# Changing an antibody against a DUF7660 protein

The target is a bacterial DUF7660 domain-containing protein.

Target sequence: MNTKEINTRDDFIKFLENLSSNARNNRSEWESKDLPSYFESMASWVEDMDGYYLNQKLPVPENVNWTFIADILMAARVYE

Starting antibody Fv, numbered sequentially along each chain: VH: EVTLKESGPALVKPTQTLTLTCTFSGFSGSMKKARVGWIRQPPGKALEWLANILPKDINVYNPSLKNRLTISKDTSKNQVVLTMTNMDPVDTATYYCARIESSHYDVWGQGTMVTVSS VL: DIQMTQSPSSLSASVGDRVTITCLASEDIDNRLAWYQQKPGKAPKLLIYAADNLESGVPSRFSGSGSGTDYTLTISSLQPEDFATYYCQQSRRGLWTFGGGTKVEIK

A model of the two together, with the target as the first chain:
Amino acid sequence: MNTKEINTRDDFIKFLENLSSNARNNRSEWESKDLPSYFESMASWVEDMDGYYLNQKLPVPENVNWTFIADILMAARVYE
Amino acid sequence: EVTLKESGPALVKPTQTLTLTCTFSGFSGSMKKARVGWIRQPPGKALEWLANILPKDINVYNPSLKNRLTISKDTSKNQVVLTMTNMDPVDTATYYCARIESSHYDVWGQGTMVTVSS
Amino acid sequence: DIQMTQSPSSLSASVGDRVTITCLASEDIDNRLAWYQQKPGKAPKLLIYAADNLESGVPSRFSGSGSGTDYTLTISSLQPEDFATYYCQQSRRGLWTFGGGTKVEIK
């Protein structure tokens, strides 16, 4: 799923529906095995996220927006 | 319990490439999760940040060093490796590696002195 | 590209004195600031993180304060073992910067 396309509230609702289906149908792609580990991955991502945006040549987010929240949720599937 | 140790040459000639290794001891987790920075300090001078390496190949470098730096992990050896090209006498310093906790360095290696001289 | 101006560059004080060291950032760093102590021939040691959080095992005479661009390390009652050089470090937006250091000498 491409989070750069998640710009509106409606985009984000559709994103969450797709993420739910992905978790159900593509479980093997998720390194996070349960809710506690998913939240741990979220915390680790938010801690490290400045480096991600720098490597992508993107500005580091100063404020919360839909794209940023979608980035967190996607990273939390696999971040370490 | 976690300790870090820098290793590499004590003497490097101008124009040569410096390779330093940071070796973890007491680390029970995956090296893929390791978060490490490199910092140097010329004799009698201030600390200077060089680079950070984070999980998933996120590498951040001091922009003033003009692509002279490469940081990588060697997971088979529990090591982080820093390479610095085109060494000059002004690069003479003690080089430290340090573990990143959140947005700071909570565990530091003892440092290794590198002299750049003919 | 955030520069840190640390002052003073050195100071002398007596045991028991209150010592204040300042760091000025060239732009808002949103409390992403750490303070380190370095004794001669030793690696730096973390004192304060996130502007005002005392690292575990650091004596309570050390404290951090400030916000935005202006940050302060205070030693409320200087002890003989506090002879060291102190550095601030900012970590806003992934590019880290150290201040120039403050050398504290005990009279």
């Amino acid at each position: 799923m491409n989070t750069k396309e998640i710009n509106t509230r409606d985009d984000f609702i559709k994103f969450l529906e797709n993420l739910s289906s992905n978790a159900r149908n593509n479980r093997s792609e998720w390194e996070s095995k349960d809710l506690p580990s998913y939240f741990e991955s979220m915390a680790s991502w938010v801690e490290d996220m400045d480096g991600y945006y720098l490597n992508q040549k993107l500005p580091v987010p100063e404020n919360v927006n839909w794209t940023f929240i979608a980035d967190i949720l996607m990273a939390a599937r696999v971040y370490e | 319990e976690v300790t870090l140790k820098e290793s590499g040459p004590a003497l490097v000639k101008p124009t040569q490439t410096l390779t330093l290794t940071c070796t973890f001891s007491g680390f029970s987790g995956s090296m893929k999760k390791a978060r490490v920075g490199w910092i140097r300090q010329p004799p009698g001078k201030a600390l200077e940040w060089l680079a950070n390496i984070l999980p998933k190949d996120i590498n951040v470098y001091n922009p003033s060093l003009k692509n002279r730096l490469t940081i990588s992990k060697d997971t088979s050896k529990n090591q982080v490796v820093l390479t610095m090209t085109n060494m000059d006498p002004v690069d003479t310093a003690t080089y430290y590696c340090a573990r990143i906790e959140s947005s700071h360095y909570d565990v530091w290696g003892q440092g290794t002195m590198v002299t750049v001289s003919s | 590209d955030i520069q840190m101006t640390q002052s003073p560059s050195s100071l002398s004080a007596s045991v028991g004195d209150r010592v204040t060291i300042t760091c000025l950032a060239s732009e808002d760093i949103d409390n992403r600031l750490a303070w380190y102590q370095q004794k001669p021939g030793k690696a730096p040691k973390l004192l304060i993180y996130a502007a005002d959080n005392l690292e575990s095992g650091v004596p309570s005479r050390f404290s951090g304060s400030g916000s935005g661009t202006d940050y302060t390390l205070t030693i409320s009652s200087l002890q003989p073992e506090d002879f060291a050089t102190y550095y601030c470090q900012q970590s806003r937006r992934g590019l880290w910067t150290f201040g120039g250091g403050t050398k504290v000498e005990i009279k």

Every structure and binding outcome here is a computer prediction, with no laboratory measurement behind it.

## Candidate 1

Q: Light-chain Arg93, in CDR-L3, makes a backbone hydrogen bond to target Asp50, rests against target Val60 and forms a salt bridge with target Glu62. Does R93K leave binding unchanged?

A: Yes, predicted binding is about the same. Lysine, also long and positive, keeps all three contacts. The starting design remains the template, the best so far on which each candidate is built.

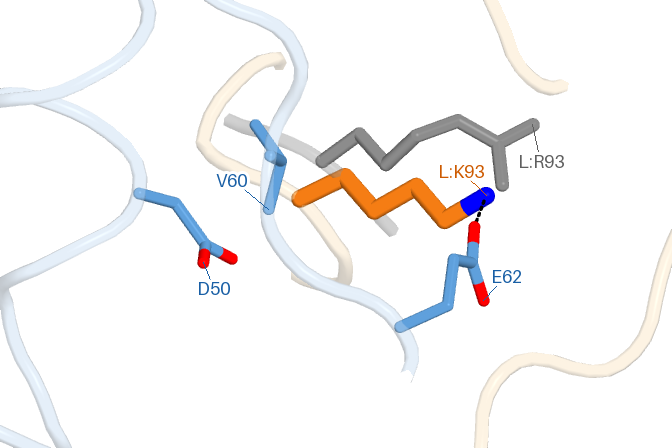
Light-chain R93K with target Asp50, Val60 and Glu62 (old side chain grey, new orange, target blue). Dashes in these pictures mark polar contacts in a single prediction; a bond that most other predictions lack is treated as absent in the text.

## Candidate 2

Q: In CDR-H2, heavy-chain Leu54 lies against target Asp48, and heavy-chain Asn59 grazes target Asn55. Would you expect heavy-chain L54Y and N59K, plus light-chain R93L, to destabilise the complex?

A: No, it is likely stabilised, and this becomes the template. The tyrosine still meets target Asp48, and the lysine makes a backbone hydrogen bond to target Asn55. The leucine keeps arginine's partners, trading the salt bridge for packing, while heavy-chain Ile58 loses target Tyr52. No single change can take the credit.

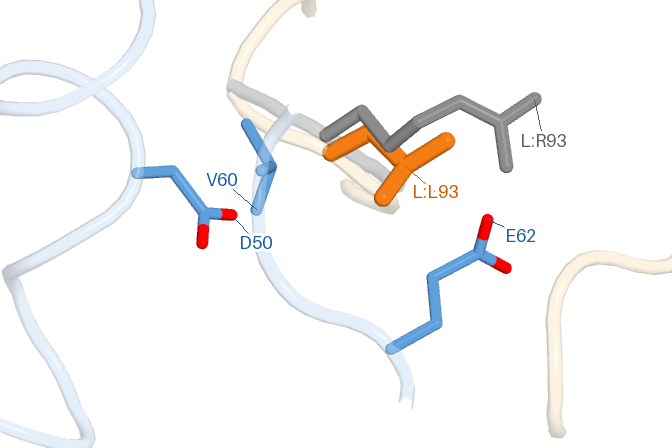
Light-chain R93L with target Asp50, Val60 and Glu62.

## Candidate 3

Q: Light-chain Leu93 now touches target Asp50, Val60 and Glu62. What's L93H likely to do to binding?

A: Likely diminish it, so leucine stays. Histidine loses target Val60, although heavy-chain Ile58 regains target Tyr52. The aliphatic carbons of leucine, arginine and lysine may fit that valine better than a polar ring does.

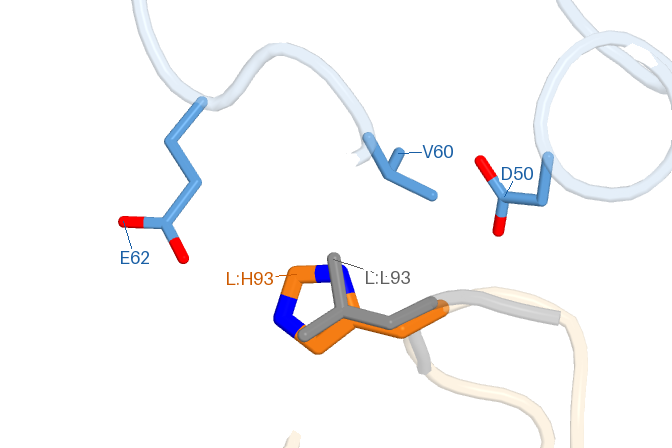
Light-chain L93H with target Asp50, Val60 and Glu62.

## Candidate 4

Q: Light-chain Arg92, in CDR-L3, forms a salt bridge with target Glu62. Does R92S leave binding unchanged?

A: Yes, predicted binding holds roughly level, and the template stays. Serine loses the bridge and only brushes target Asp50, suggesting that this charge pair contributes little.

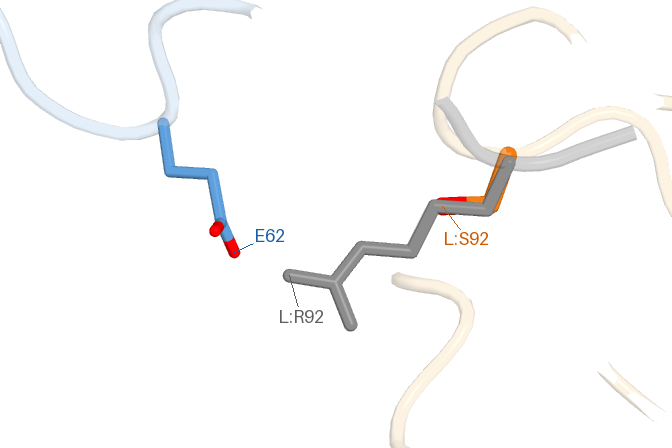
Light-chain R92S with target Glu62.

## Candidate 5

Q: Heavy-chain Lys56 forms salt bridges with target Glu31 and Glu80 and leans on target Tyr79. Heavy-chain Tyr54 touches target Asp48, and heavy-chain Ile58 meets target Trp45 and Gly51. Would you expect Y54I, K56T and I58V together to destabilise the complex?

A: Yes, it is likely severely destabilised, and the template stays. The antibody cannot be placed reliably, so its contacts are unknown. Shrinking three CDR-H2 side chains plausibly costs both packing and charge pairing.

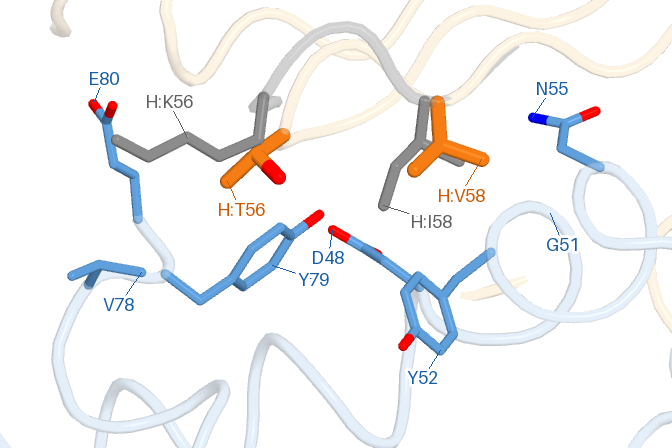
Heavy-chain K56T and I58V, overlaid on the template's pose, with target Asp48, Gly51, Tyr79 and Glu80 among the residues drawn.

## Candidate 6

Q: Heavy-chain Lys56, the partner of those two target glutamates, now changes alone. What's K56G likely to do to binding?

A: Likely diminish it, so lysine stays. The antibody adopts a different pose, with glycine just grazing target Val78. These acidic target loops probably favour a long, positive side chain.

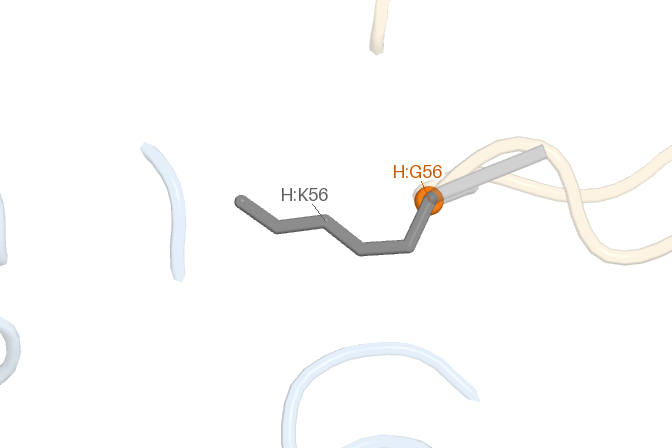
Heavy-chain K56G, with the template overlaid on the new pose and no target residue close enough to draw.

## Candidate 7

Q: Heavy-chain Arg35, in CDR-H1, sits against target Asp48 in a salt bridge. Does R35D leave binding unchanged?

A: No, predicted binding drops sharply, and arginine stays. No dependable pose emerges. Putting one aspartate opposite another probably turns attraction into repulsion.

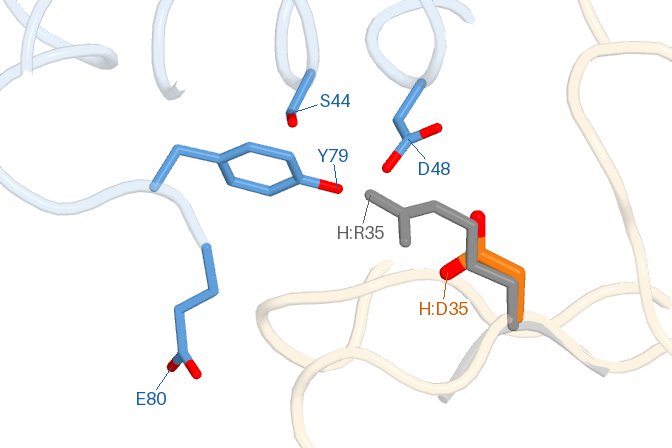
Heavy-chain R35D, overlaid on the template's pose, with target Ser44, Asp48, Tyr79 and Glu80.

## Candidate 8

Q: Heavy-chain Arg35 pairs with target Asp48, heavy-chain Ile58 touches target Trp45 and Gly51, and heavy-chain Ser103 has no lasting contact. Would you expect R35E, I58N and S103A to destabilise the complex?

A: Yes, it is likely destabilised, so none is kept. In an altered pose, the asparagine hydrogen-bonds to target Ser44 and Asp48, the alanine meets target Asn55, and the glutamate finds no consistent partner. Charge reversal is again a suspect, though it is not isolated here.

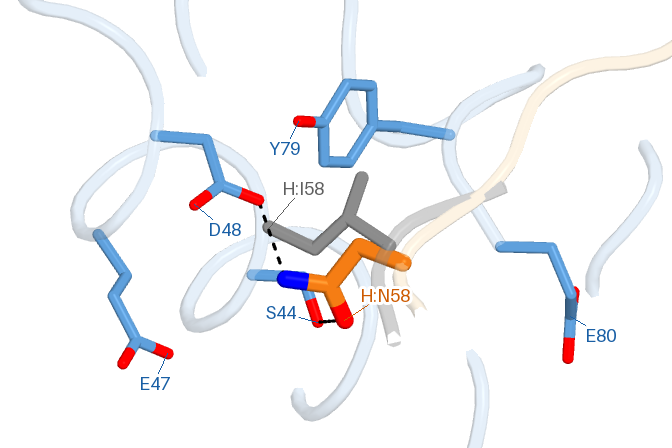
Heavy-chain I58N, with the template overlaid on the new pose, near target Ser44, Glu47, Asp48, Tyr79 and Glu80.

## Candidate 9

Q: Light-chain Ser91, in CDR-L3, only skims target Asp50. What's S91H likely to do to binding?

A: Likely next to nothing, and the template stays. Histidine is just as peripheral, which may explain the tolerance, although heavy-chain Ser102 loses its hydrogen bond to target Glu47.

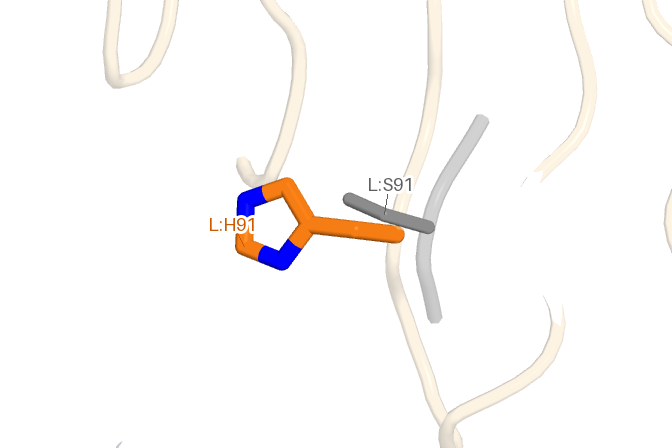
Light-chain S91H, with no target residue close enough to draw.

## Candidate 10

Q: Heavy-chain Ser103, in CDR-H3, has no regular partner on the target. Does S103F leave binding unchanged?

A: No, predicted binding goes up, making this the template. Phenylalanine merely brushes target Glu47. Elsewhere, heavy-chain Lys32 gains contact with target Glu80, and light-chain Leu93 loses its backbone hydrogen bond to target Asp50. These contacts do not clearly explain the gain.

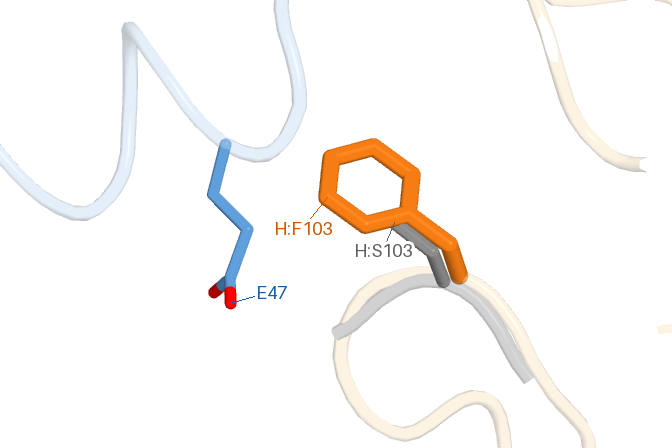
Heavy-chain S103F with target Glu47.

## Candidate 11

Q: Heavy-chain Ile58 now rests on target Gly51 and Tyr79. Would you expect I58N to destabilise the complex?

A: No, stability likely stays about the same, and isoleucine remains. Asparagine keeps target Gly51 and hydrogen-bonds to the backbone of target Asp48. That bond may offset its lost packing on the tyrosine and heavy-chain Lys32's parting from target Glu80.

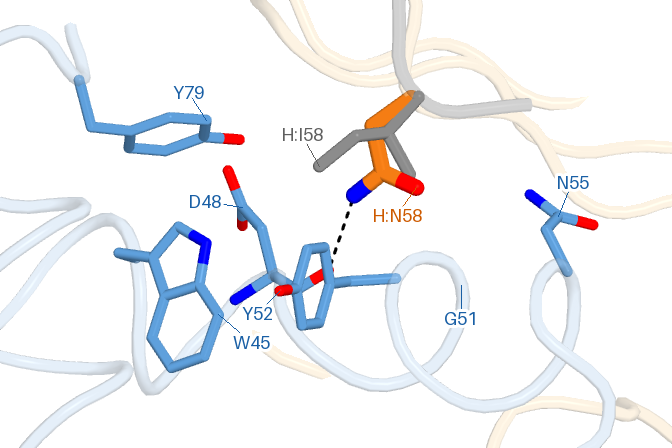
Heavy-chain I58N with target residues including Asp48, Gly51 and Tyr79.

## Candidate 12

Q: Heavy-chain Arg35 pairs with target Asp48, heavy-chain Ser102 hydrogen-bonds to target Glu47, and light-chain Gly94 makes a backbone hydrogen bond to target Asp50. What are R35K, S102Q and G94R likely to do to binding?

A: Likely diminish it greatly, so the template stays. The modelled pose is too uncertain to read. Lysine may miss arginine's bonding geometry, or the other two, larger residues may crowd the interface.

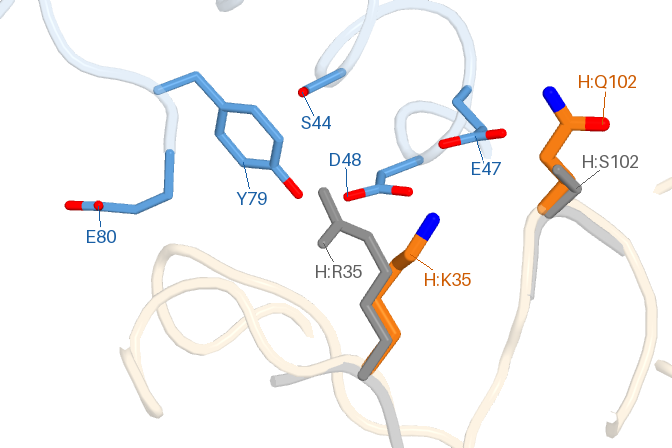
Heavy-chain R35K and S102Q, overlaid on the template's pose, with target residues including Ser44, Glu47 and Asp48.

## Candidate 13

Q: Heavy-chain Ile58 touches target Gly51 and Tyr79, heavy-chain Phe103 grazes target Glu47, and neighbouring His104 has no stable contact. Do I58Y, F103H and H104R leave binding unchanged?

A: No, predicted binding goes down, and none is kept. The tyrosine hydrogen-bonds to target Trp45 and adds packing, the new histidine bonds to the backbone of target Glu47, and the arginine finds no steady partner. The added contacts leave the decline unexplained.

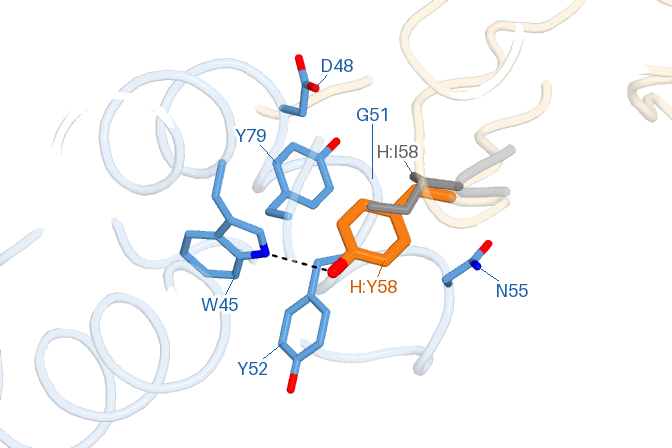
Heavy-chain I58Y with target residues including Trp45, Gly51, Tyr52 and Tyr79.

## Candidate 14

Q: Heavy-chain Val60 lightly touches target Gly51 and Leu54, while heavy-chain Arg35 and light-chain Gly94 hold target Asp48 and Asp50, respectively. Would you expect R35N, V60L and G94Y to destabilise the complex?

A: Yes, it is likely strongly destabilised, and the template stays. No trustworthy pose is found. Losing the positive charge or replacing the compact glycine could be responsible, but the effects cannot be separated.

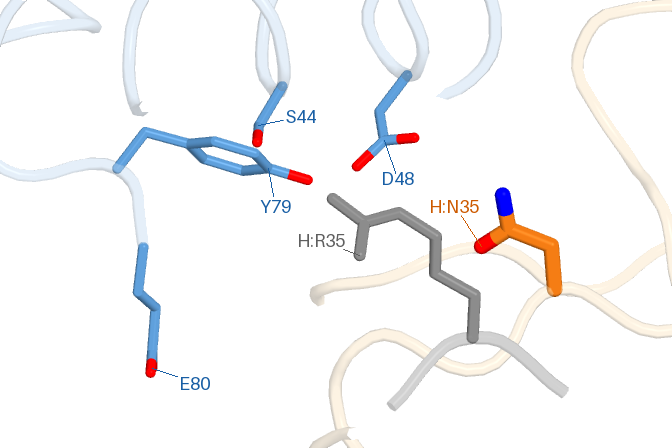
Heavy-chain R35N with target Ser44, Asp48, Tyr79 and Glu80.

## Candidate 15

Q: Heavy-chain Pro55, in CDR-H2, nestles against target Tyr79 and Glu80. What's P55Y likely to do to binding?

A: Likely enhance it, and the change is kept. Tyrosine retains both contacts, reaches target Ser44 and makes a backbone hydrogen bond to target Asp48. Heavy-chain Arg35 now meets target Glu47, and heavy-chain Lys56 adds hydrogen bonds to target Val78 and Tyr79, while heavy-chain Lys32, Lys33 and Ser102 lose contacts. The larger ring may seat CDR-H2 more snugly across the target's helix and terminal loop.

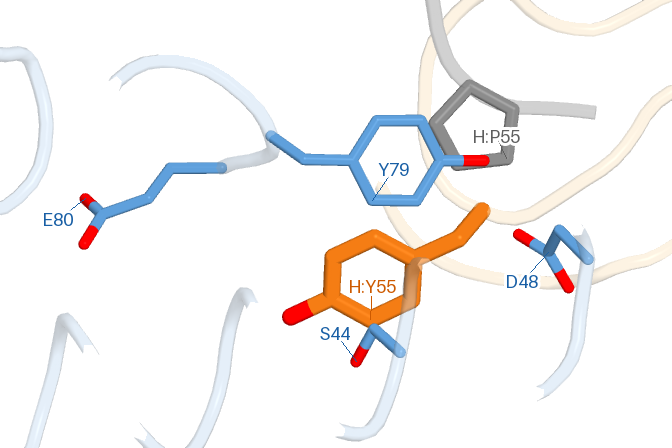
Heavy-chain P55Y with target Ser44, Asp48, Tyr79 and Glu80.

## What this target wants

Candidate 15 is the best overall, with far better predicted binding than the start. It carries heavy-chain L54Y, P55Y, N59K and S103F, plus light-chain R93L.

Final sequence: VH: EVTLKESGPALVKPTQTLTLTCTFSGFSGSMKKARVGWIRQPPGKALEWLANIYYKDIKVYNPSLKNRLTISKDTSKNQVVLTMTNMDPVDTATYYCARIESFHYDVWGQGTMVTVSS VL: DIQMTQSPSSLSASVGDRVTITCLASEDIDNRLAWYQQKPGKAPKLLIYAADNLESGVPSRFSGSGSGTDYTLTISSLQPEDFATYYCQQSRLGLWTFGGGTKVEIK

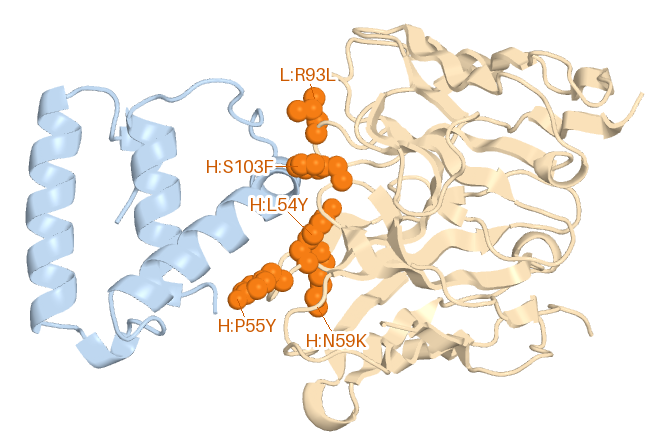
The final complex, with the target pale blue, the antibody pale orange and side chains that differ from the start as orange spheres.

The predictions favour positive charge in two places: heavy-chain Arg35 against target Glu47 and Asp48 on a helix, and heavy-chain Lys56 against target Glu31 in a loop. Around them, they favour CDR-H2 packing, especially tyrosine at position 55, with Tyr54, Ile58, Lys59 and Val60 completing that antibody surface. Asparagine also serves at heavy-chain 58, and phenylalanine beats serine at heavy-chain 103 for unclear reasons.

Light-chain Leu93 and Leu95 supply aliphatic packing against target Val60 and Leu54, and light-chain Arg32 pairs with target Asp50. Light-chain positions 91 and 92 tolerate the changes tried.

The predictions argue against an acid at heavy-chain 35, glycine at heavy-chain 56 and histidine at light-chain 93. Bulky replacements for light-chain Gly94 also look risky, although they appear only alongside changes to heavy-chain Arg35.